# Antibody variants against a C_GCAxxG_C_C family protein

A lysine on one of the target's helices draws both packing and hydrogen bonds from the antibody's third heavy-chain loop. The target is a C_GCAxxG_C_C family protein from Erysipelotrichales, and the binder is an antibody Fv. All structures and shifts in binding here come from computation, not measurement.

Target sequence: MNREKQVMMLHKKGYNCAQAFLSCYQDVLDIDEKKLFKMVEGLGRGIAGLEEICCIPVLMAMLTSYLETSDGSLDHPQSKLKSYACGKCLAMDFKEQIGAIHCHRILEINQERKRDCSEVLRQGVAILDECLK

Starting antibody: VH: QVQLVQSGAEVKKPGASVKVSCKASGYTSRFALVHWVRQAPGQGLEWVGWIFIASGFTFYAQKFRGRVTMTRDTSISTAYMELSRLRSDDTAVYYCARFELVAPPEYSLYWGRGTLVTVSS VL: QAVLTQPPSVSGAPGQRVTISCTGSSSNMGDDNEVHWYQQLPGTAPKLLIYGNNKRPSGVPDRFSGSKSGTSASLAITGLQAEDEADYYCQSYEIGDIRMVFGGGTQLTVL

This is the structural model for those sequences.
Amino acid sequence: MNREKQVMMLHKKGYNCAQAFLSCYQDVLDIDEKKLFKMVEGLGRGIAGLEEICCIPVLMAMLTSYLETSDGSLDHPQSKLKSYACGKCLAMDFKEQIGAIHCHRILEINQERKRDCSEVLRQGVAILDECLK
Amino acid sequence: QVQLVQSGAEVKKPGASVKVSCKASGYTSRFALVHWVRQAPGQGLEWVGWIFIASGFTFYAQKFRGRVTMTRDTSISTAYMELSRLRSDDTAVYYCARFELVAPPEYSLYWGRGTLVTVSS
Amino acid sequence: QAVLTQPPSVSGAPGQRVTISCTGSSSNMGDDNEVHWYQQLPGTAPKLLIYGNNKRPSGVPDRFSGSKSGTSASLAITGLQAEDEADYYCQSYEIGDIRMVFGGGTQLTVL
């Protein structure tokens, strides 16, 4: 099943946006699926329902830093600017395509465009998968 | 190490377009920003824009929006900058600068040698 | 107009120390920004001298050093040599959109 279909299925099953998005990438993470599900549960609906920052650009930055741009140097942190650059590019791409990065604004735009957050999740997966291919 | 090979010098008339290429060789990744920077004769460095190689997403300086298009062809490791409706004040050396985002090393910015674009009437 | 401010020129005699300043704003030279320094010889691309405020790439002599405090940075060259005669640029990134921002350049003349 491709990740675009999977993320929409999981969201409709009752996963929040953070859980649905991150679970689609379990196959490239050496982390137990249940632990991932629990860890990000509080990020839903723009940080625990505050409707602030959308979890999708946050998780794109987390995933790409984990997979590619961070060297994990605990004694000599040295890769943060590369991780910032990659995360910014993905967040800017997301903002351009979705129209915003804050949940409250995304929800307003959803109503205007007759879009739902399952579709926002699908678009987020498309952005990240194009990067990771 | 990464080497950037840019296309050769161009002479253009006002109103024409120019497309400069920047081919990367050596070990590269999809996780890279290619910046374009120009330097008019006797002047400093001026940022034109960047392209994110992995997605093709672009961001341009306000001054160049509407006249510049940046693209890439990942199959041949080449980035392009096209500048249209050229004016005499677009005469400059155009550099590509590739910032590799994959760790390590901690700083991986590589410059091309530049492409002279001369716009004369 | 250059985004970062540098003096247009500096000069020194062989063996002396010179410094080149670079000043920006909180959005490009703040606590989360780093400054990089380049040497540009005539007809060539800029060459990286200092990255991450004060680090030297392999092959750059230790007589080149950098520092940053607040929104100001400095490149120091000690033991000045004739071959140091070049243009020097500071560079950082704008925090919000990752664009490269440059100083206007400093022409170093060696007497």
């Amino acid at each position: 099943m491709n990740r675009e279909k999977q993320v929409m299925m999981l969201h409709k099953k009752g996963y929040n946006c953070a859980q649905a998005f991150l679970s689609c990438y379990q196959d490239v993470l050496d982390i137990d699926e249940k632990k991932l599900f629990k860890m990000v549960e509080g990020l839903g609906r723009g940080i625990a329902g505050l409707e602030e920052i959308c979890c999708i650009p946050v998780l794109m930055a987390m995933l790409t830093s984990y997979l590619e741009t961070s060297d994990g140097s605990l004694d000599h942190p040295q890769s943060k600017l590369k991780s910032y650059a990659c995360g910014k590019c993905l967040a800017m791409d997301f903002k351009e395509q979705i129209g915003a990065i804050h949940c409250h604004r995304i929800l307003e735009i959803n109503q205007e465009r007759k879009r739902d957050c399952s579709e926002v999740l699908r678009q987020g997966v498309a952005i990240l998968d194009e990067c990771l291919k | 190490q990464v080497q950037l090979v840019q296309s050769g010098a161009e002479v253009k008339k006002p109103g024409a377009s120019v497309k400069v290429s920047c081919k990367a060789s050596g070990y590269t990744s999809r996780f890279a920003l290619v910046h374009w920077v120009r330097q008019a004769p006797g002047q400093g460095l001026e940022w034109v824009g960047w392209i994110f190689i992995a997605s093709g997403f672009t961001f341009y300086a306000q001054k160049f929006r509407g006249r510049v298009t940046m693209t890439r062809d990942t199959s041949i490791s080449t980035a392009y900058m096209e500048l249209s409706r050229l004016r005499s004040d677009d005469t400059a050396v155009y550099y590509c600068a590739r910032f590799e985002l994959v760790a390590p090393p901690e700083y991986s910015l590589y410059w091309g040698r530049g492409t002279l674009v001369t716009v004369s009437s | 107009q250059a985004v970062l401010t540098q003096p247009p020129s500096v000069s020194g005699a062989p063996g002396q120390r010179v410094t080149i300043s670079c000043t920006g704003s909180s959005s490009n030279m703040g606590d989360d920004n780093e400054v990089h320094w380049y040497q540009q010889l005539p007809g060539t691309a800029p060459k990286l001298l200092i990255y991450g405020n004060n680090k030297r790439p392999s092959g750059v002599p230790d007589r080149f050093s950098g520092s940053k405090s607040g929104t100001s940075a400095s490149l120091a060259i000690t033991g000045l040599q004739a071959e140091d005669e070049a243009d020097y640029y500071c560079q950082s990134y704008e925090i919000g959109d990752i664009r490269m921002v440059f100083g206007g350049g400093t022409q170093l003349t060696v007497l």

Numbering runs sequentially along each chain, and antibody residues are marked heavy or light. The lysine is target K82. Elsewhere, heavy-chain aromatic residues cover target C86, C89, M92 and C131, a nonpolar patch bordered by acidic side chains. Each variant is made from, and compared with, the best design so far, called the baseline.

## Heavy F99W

Heavy F99, in CDR-H3, rests against target K82. What does a larger aromatic side chain do here?

It brings a large predicted gain, and the variant becomes the baseline. The tryptophan keeps the contact with target K82 and also reaches L81 and A85, so its broader ring probably buries more of the helix's nonpolar surface.

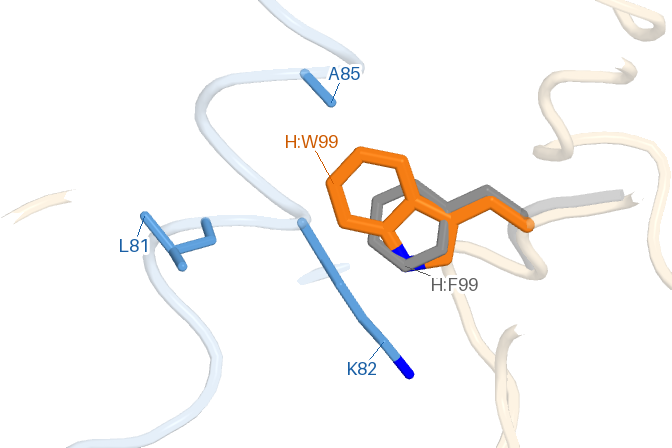
Heavy F99W beside target L81, K82 and A85, with the old side chain gray, the new one orange and target residues blue. In every panel, a dashed line is a polar contact in that particular model; the text goes by what most predictions agree on, which may be fewer bonds.

## Heavy V102M

Heavy V102, also in CDR-H3, only grazes target E68 and K82. How does a longer, unbranched methionine fare?

The variant is far less likely to bind, by the model, and is set aside. Methionine lies against target E68, but heavy E100 loses its backbone hydrogen bond to target K82, heavy W99 leaves target L81, and heavy F31 leaves target L132. The compact, branched valine may help shape the loop for its neighbors.

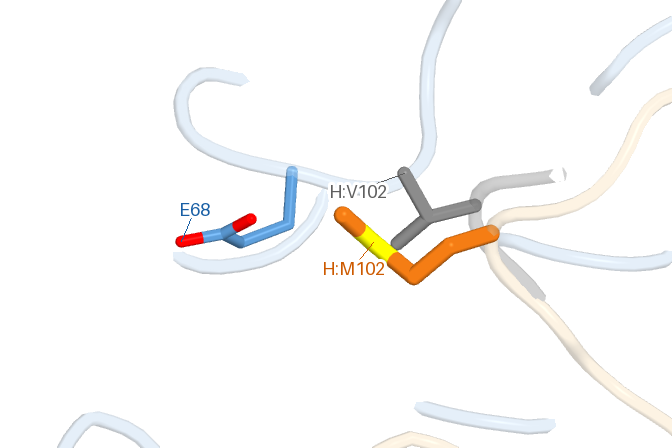
Heavy V102M next to target E68.

## Heavy S55R

Heavy S55, in CDR-H2, makes faint contact with target D93, E130 and C131. What follows from placing arginine near these acids?

The change is predicted to be neutral, so the baseline stands. Arginine forms salt bridges with target D93 and E130 and packs against I127, E130 and C131. The cost of desolvating the charges and ordering a flexible side chain may cancel their attraction.

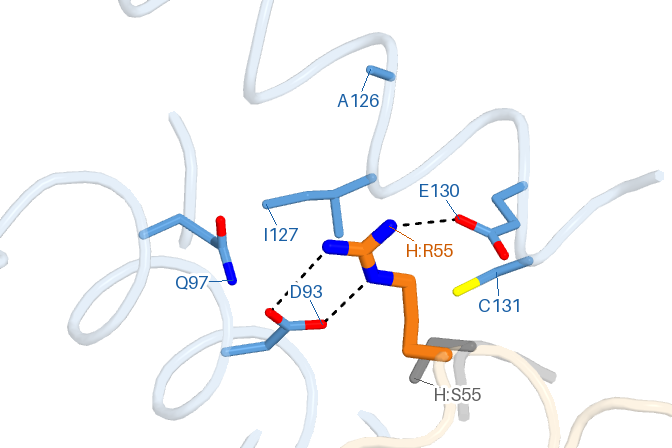
Heavy S55R among target D93, I127, E130 and C131.

## Heavy L101D

In CDR-H3, heavy L101 nestles against target K82, A85 and C86. How does aspartate, similar in shape but charged, compare?

It gives a far poorer predicted binder, and leucine stays. The model cannot place this variant reliably, so its contacts are unknown. Burying a charge against alanine and cysteine plausibly costs more than the nearby lysine can repay.

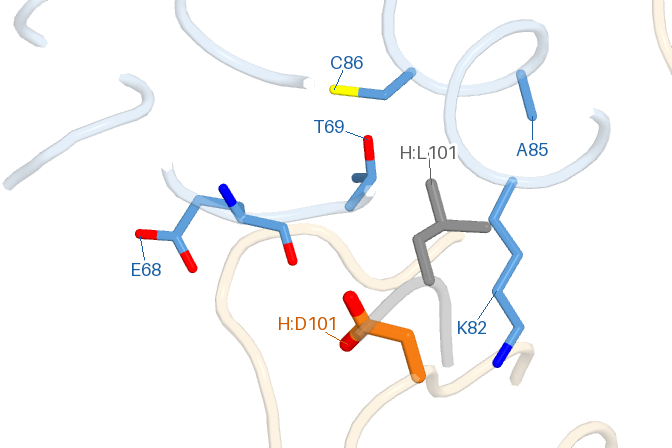
Heavy L101D, laid onto the baseline's pose, near target K82, A85 and C86.

## Heavy F57N

Heavy F57, in CDR-H2, lies across target M92, D93 and E96. What happens when a small polar amide replaces the ring?

The change is predicted to destabilize the complex greatly and is dropped. Asparagine hydrogen-bonds to target D93 and the backbone of C89, but does not cover M92. Contacts shift in both antibody chains, with heavy F59 also leaving target M92. The new hydrogen bonds apparently cannot replace nonpolar cover at this position.

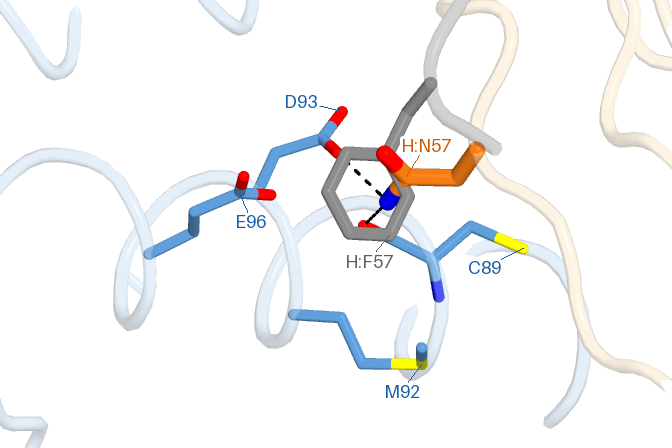
Heavy F57N with target C89, M92, D93 and E96.

## Heavy F57E

Heavy F57 therefore still meets target M92, D93 and E96. What if it becomes glutamate?

A large predicted loss follows, leaving the baseline unchanged. Glutamate does touch target M92, but its negative charge sits close to D93 and E96. Repulsion is the likely cause, although light-chain contacts also rearrange.

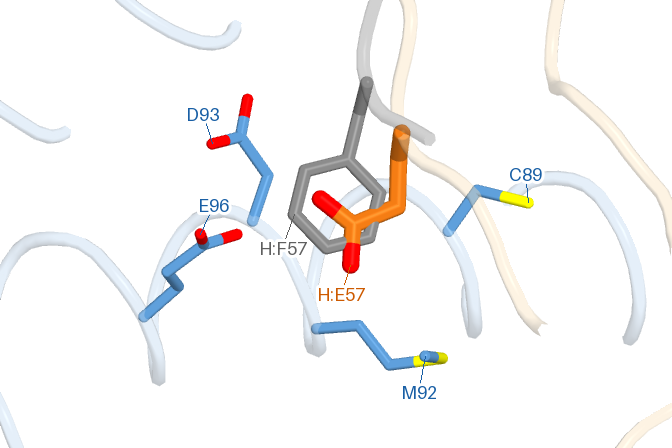
Heavy F57E facing target M92, D93 and E96.

## Heavy F31I+S55R

Heavy F31, in CDR-H1, touches target T64, E68, C86, C131 and L132, while heavy S55 skims target D93, E130 and C131. How do isoleucine and arginine perform together?

The pair is predicted to be beneficial, and both changes enter the baseline. Isoleucine retains only target E68, C86 and C131. Arginine makes a salt bridge to target D93 and leans on I127 and E130. Since arginine alone is predicted to be neutral, isoleucine seems to contribute, by itself or through the pairing. Its reduced contacts do not explain how.

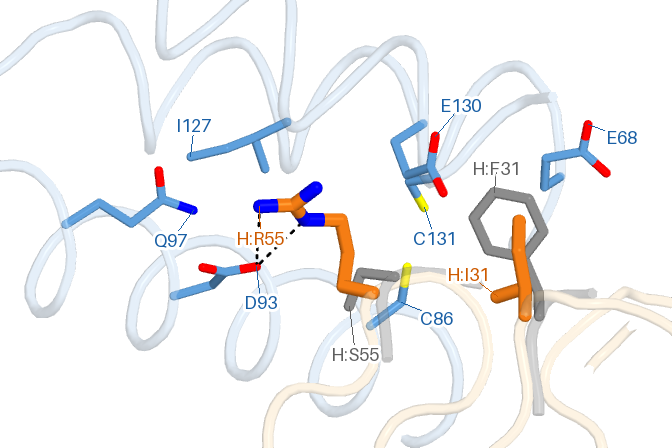
Heavy F31I+S55R with target E68, C86, D93, I127, E130 and C131.

## Heavy F57V

The ring of heavy F57 remains on target M92, D93 and E96. What is the effect of trimming it to valine?

This variant is more likely to bind, by the model, and takes over as the baseline. Valine contacts target M92 and D93. Heavy R55 now also packs against target D93, while light K55 and the backbone of light G96 gain hydrogen bonds to target Q78 and K88, respectively. Some packing elsewhere is lost. Unlike asparagine or glutamate, valine keeps the position nonpolar, and its smaller size may let the surrounding loops settle better.

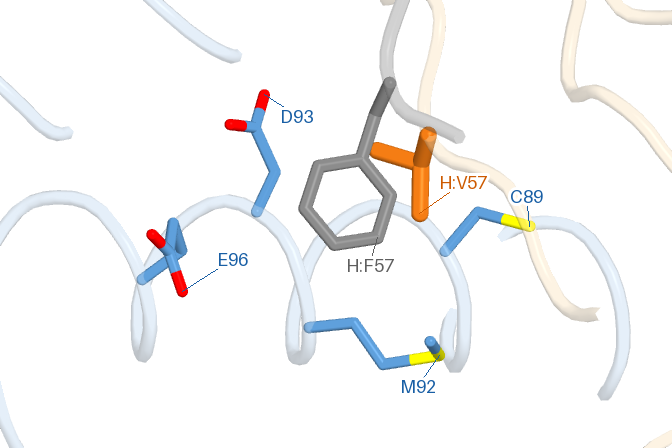
Heavy F57V alongside target C89, M92, D93 and E96.

## Heavy I31L+W99E

Heavy I31 sits against target E68, C86 and C131, and heavy W99 against target L81 and K82. What comes of swapping isoleucine for its isomer while putting an acid near the lysine?

The combination is predicted to be deleterious, and neither change is kept. Leucine touches the same target residues as isoleucine, whereas glutamate holds no lasting contact. Suspicion falls on the lost tryptophan, though this variant cannot separate the changes.

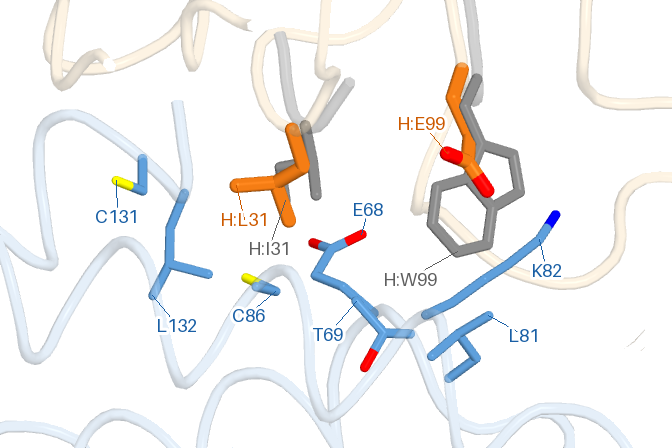
Heavy I31L+W99E with target E68, L81, K82, C86 and C131.

## Heavy W99E

Heavy W99 covers target L81 and K82 in the baseline. What does glutamate do there on its own?

It makes a poorer predicted binder, so tryptophan remains. Glutamate again finds no stable partner on the target, and this change could account for the preceding loss. A lysine has a long hydrocarbon stem as well as a charged tip, and this position seems better placed to use the stem.

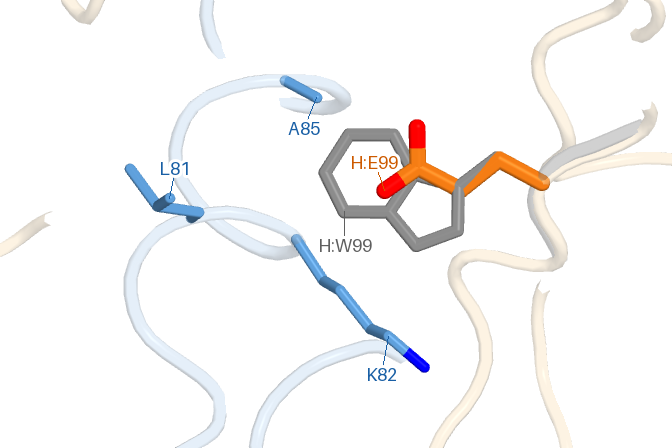
Heavy W99E beside target L81, K82 and A85.

## Heavy P105D

Heavy P105, in CDR-H3, just brushes target K82. How is an acid received at this spot?

The change is predicted to destabilize the complex and is not carried forward. The new residue gains a backbone hydrogen bond to target K82, so the contacts do not explain the loss. Proline's restraint on the loop may matter more than the added bond.

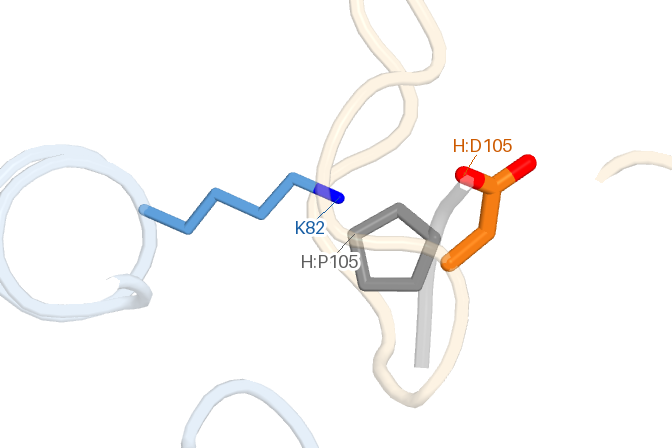
Heavy P105D near target K82.

## Heavy L33D+F52L

Heavy L33, in CDR-H1, lightly touches target A85 and C89, and heavy F52, in CDR-H2, presses on target C89 and C131. What do aspartate and leucine do in their places?

Together they cause a large predicted loss, and the baseline holds. No dependable arrangement of the complex emerges. A charge beside nonpolar surface, reduced cover over the cysteines, or both could be responsible, as neither change is tested alone.

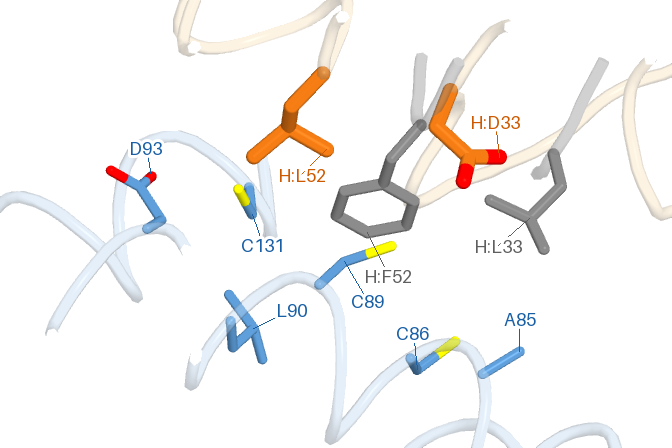
Heavy L33D+F52L with target A85, C89, L90 and C131.

## Light I95V

Light I95, in CDR-L3, contacts target L81 and Y84. Does shortening it by one carbon matter?

By the model, the variant is about as likely to bind as the baseline, which is retained. Valine keeps target Y84 but no longer reaches L81, suggesting that this particular contact adds little.

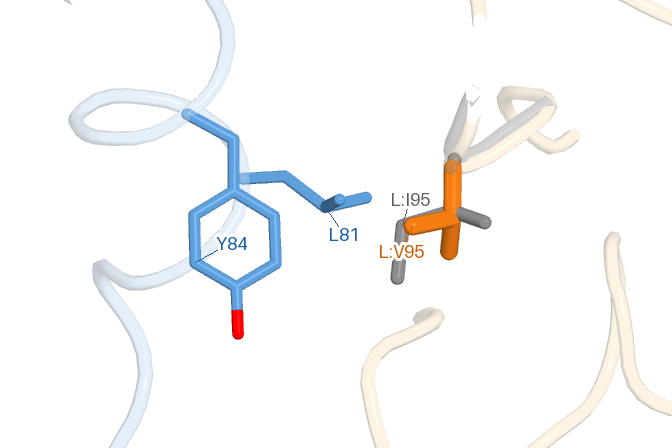
Light I95V next to target L81 and Y84.

## Light D32E

Light D32, in CDR-L1, packs against target K80, forms a salt bridge with it and hydrogen-bonds to target Y84. How does a longer acid compare?

Predicted binding is essentially unchanged, and aspartate stays. Glutamate loses the salt bridge, keeps the hydrogen bond and lies against both target residues, while heavy E106 gains contact with target Q78. These differences may roughly balance.

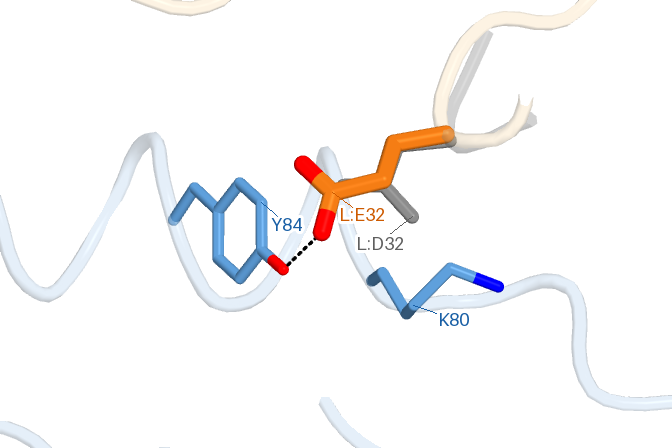
Light D32E beside target K80 and Y84.

## Light I95T

Light I95 still rests on target L81 and Y84. What happens with threonine, which is branched but polar?

The change is predicted to be neutral and is not adopted. Threonine preserves both contacts, and heavy E106 again meets target Q78. The position appears to tolerate a smaller, more polar side chain.

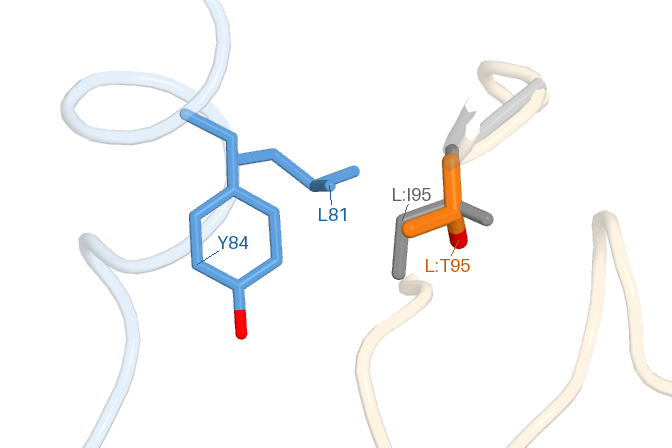
Light I95T with target L81 and Y84.

## Heavy F31I+S55R+F57V+F99W

The best design overall carries these heavy-chain changes with the light chain unaltered. It is a far better predicted binder than the start, and its interface is modelled with confidence.

Final antibody: VH: QVQLVQSGAEVKKPGASVKVSCKASGYTSRIALVHWVRQAPGQGLEWVGWIFIARGVTFYAQKFRGRVTMTRDTSISTAYMELSRLRSDDTAVYYCARWELVAPPEYSLYWGRGTLVTVSS VL: QAVLTQPPSVSGAPGQRVTISCTGSSSNMGDDNEVHWYQQLPGTAPKLLIYGNNKRPSGVPDRFSGSKSGTSASLAITGLQAEDEADYYCQSYEIGDIRMVFGGGTQLTVL

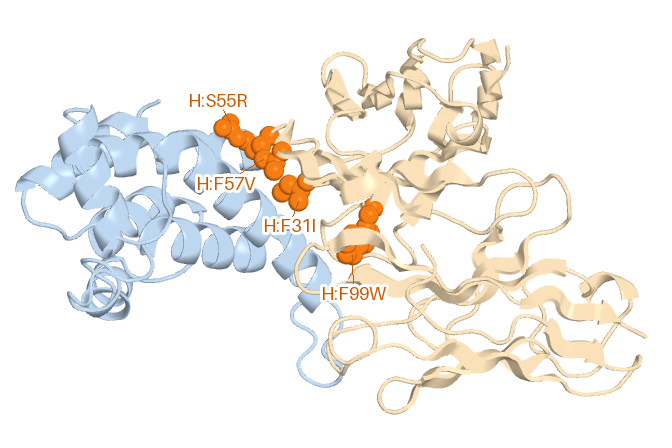
The whole final complex, with the target pale blue, the antibody pale orange and side chains that differ from the start as orange spheres.

## What this target wants from a binder

The predictions favor nonpolar cover along the target helix from L81 to M92. A broad aromatic at heavy 99 and leucine at heavy 101 pack around target K82, supported by CDR-H3 hydrogen bonds. Heavy W50 and F52 cover target C89, and a compact nonpolar residue at heavy 57 suits target M92. Isoleucine at heavy 31 is favored together with arginine at heavy 55, which faces the target's acidic border. Light 32 and 95 tolerate the modest changes tried.

The predictions disfavor acids at heavy 99, 101 and 105 despite the nearby lysine, asparagine or glutamate at heavy 57, and the heavy L33D+F52L pair. They also favor keeping heavy V102 and P105, which scarcely meet the target but may hold CDR-H3 in shape.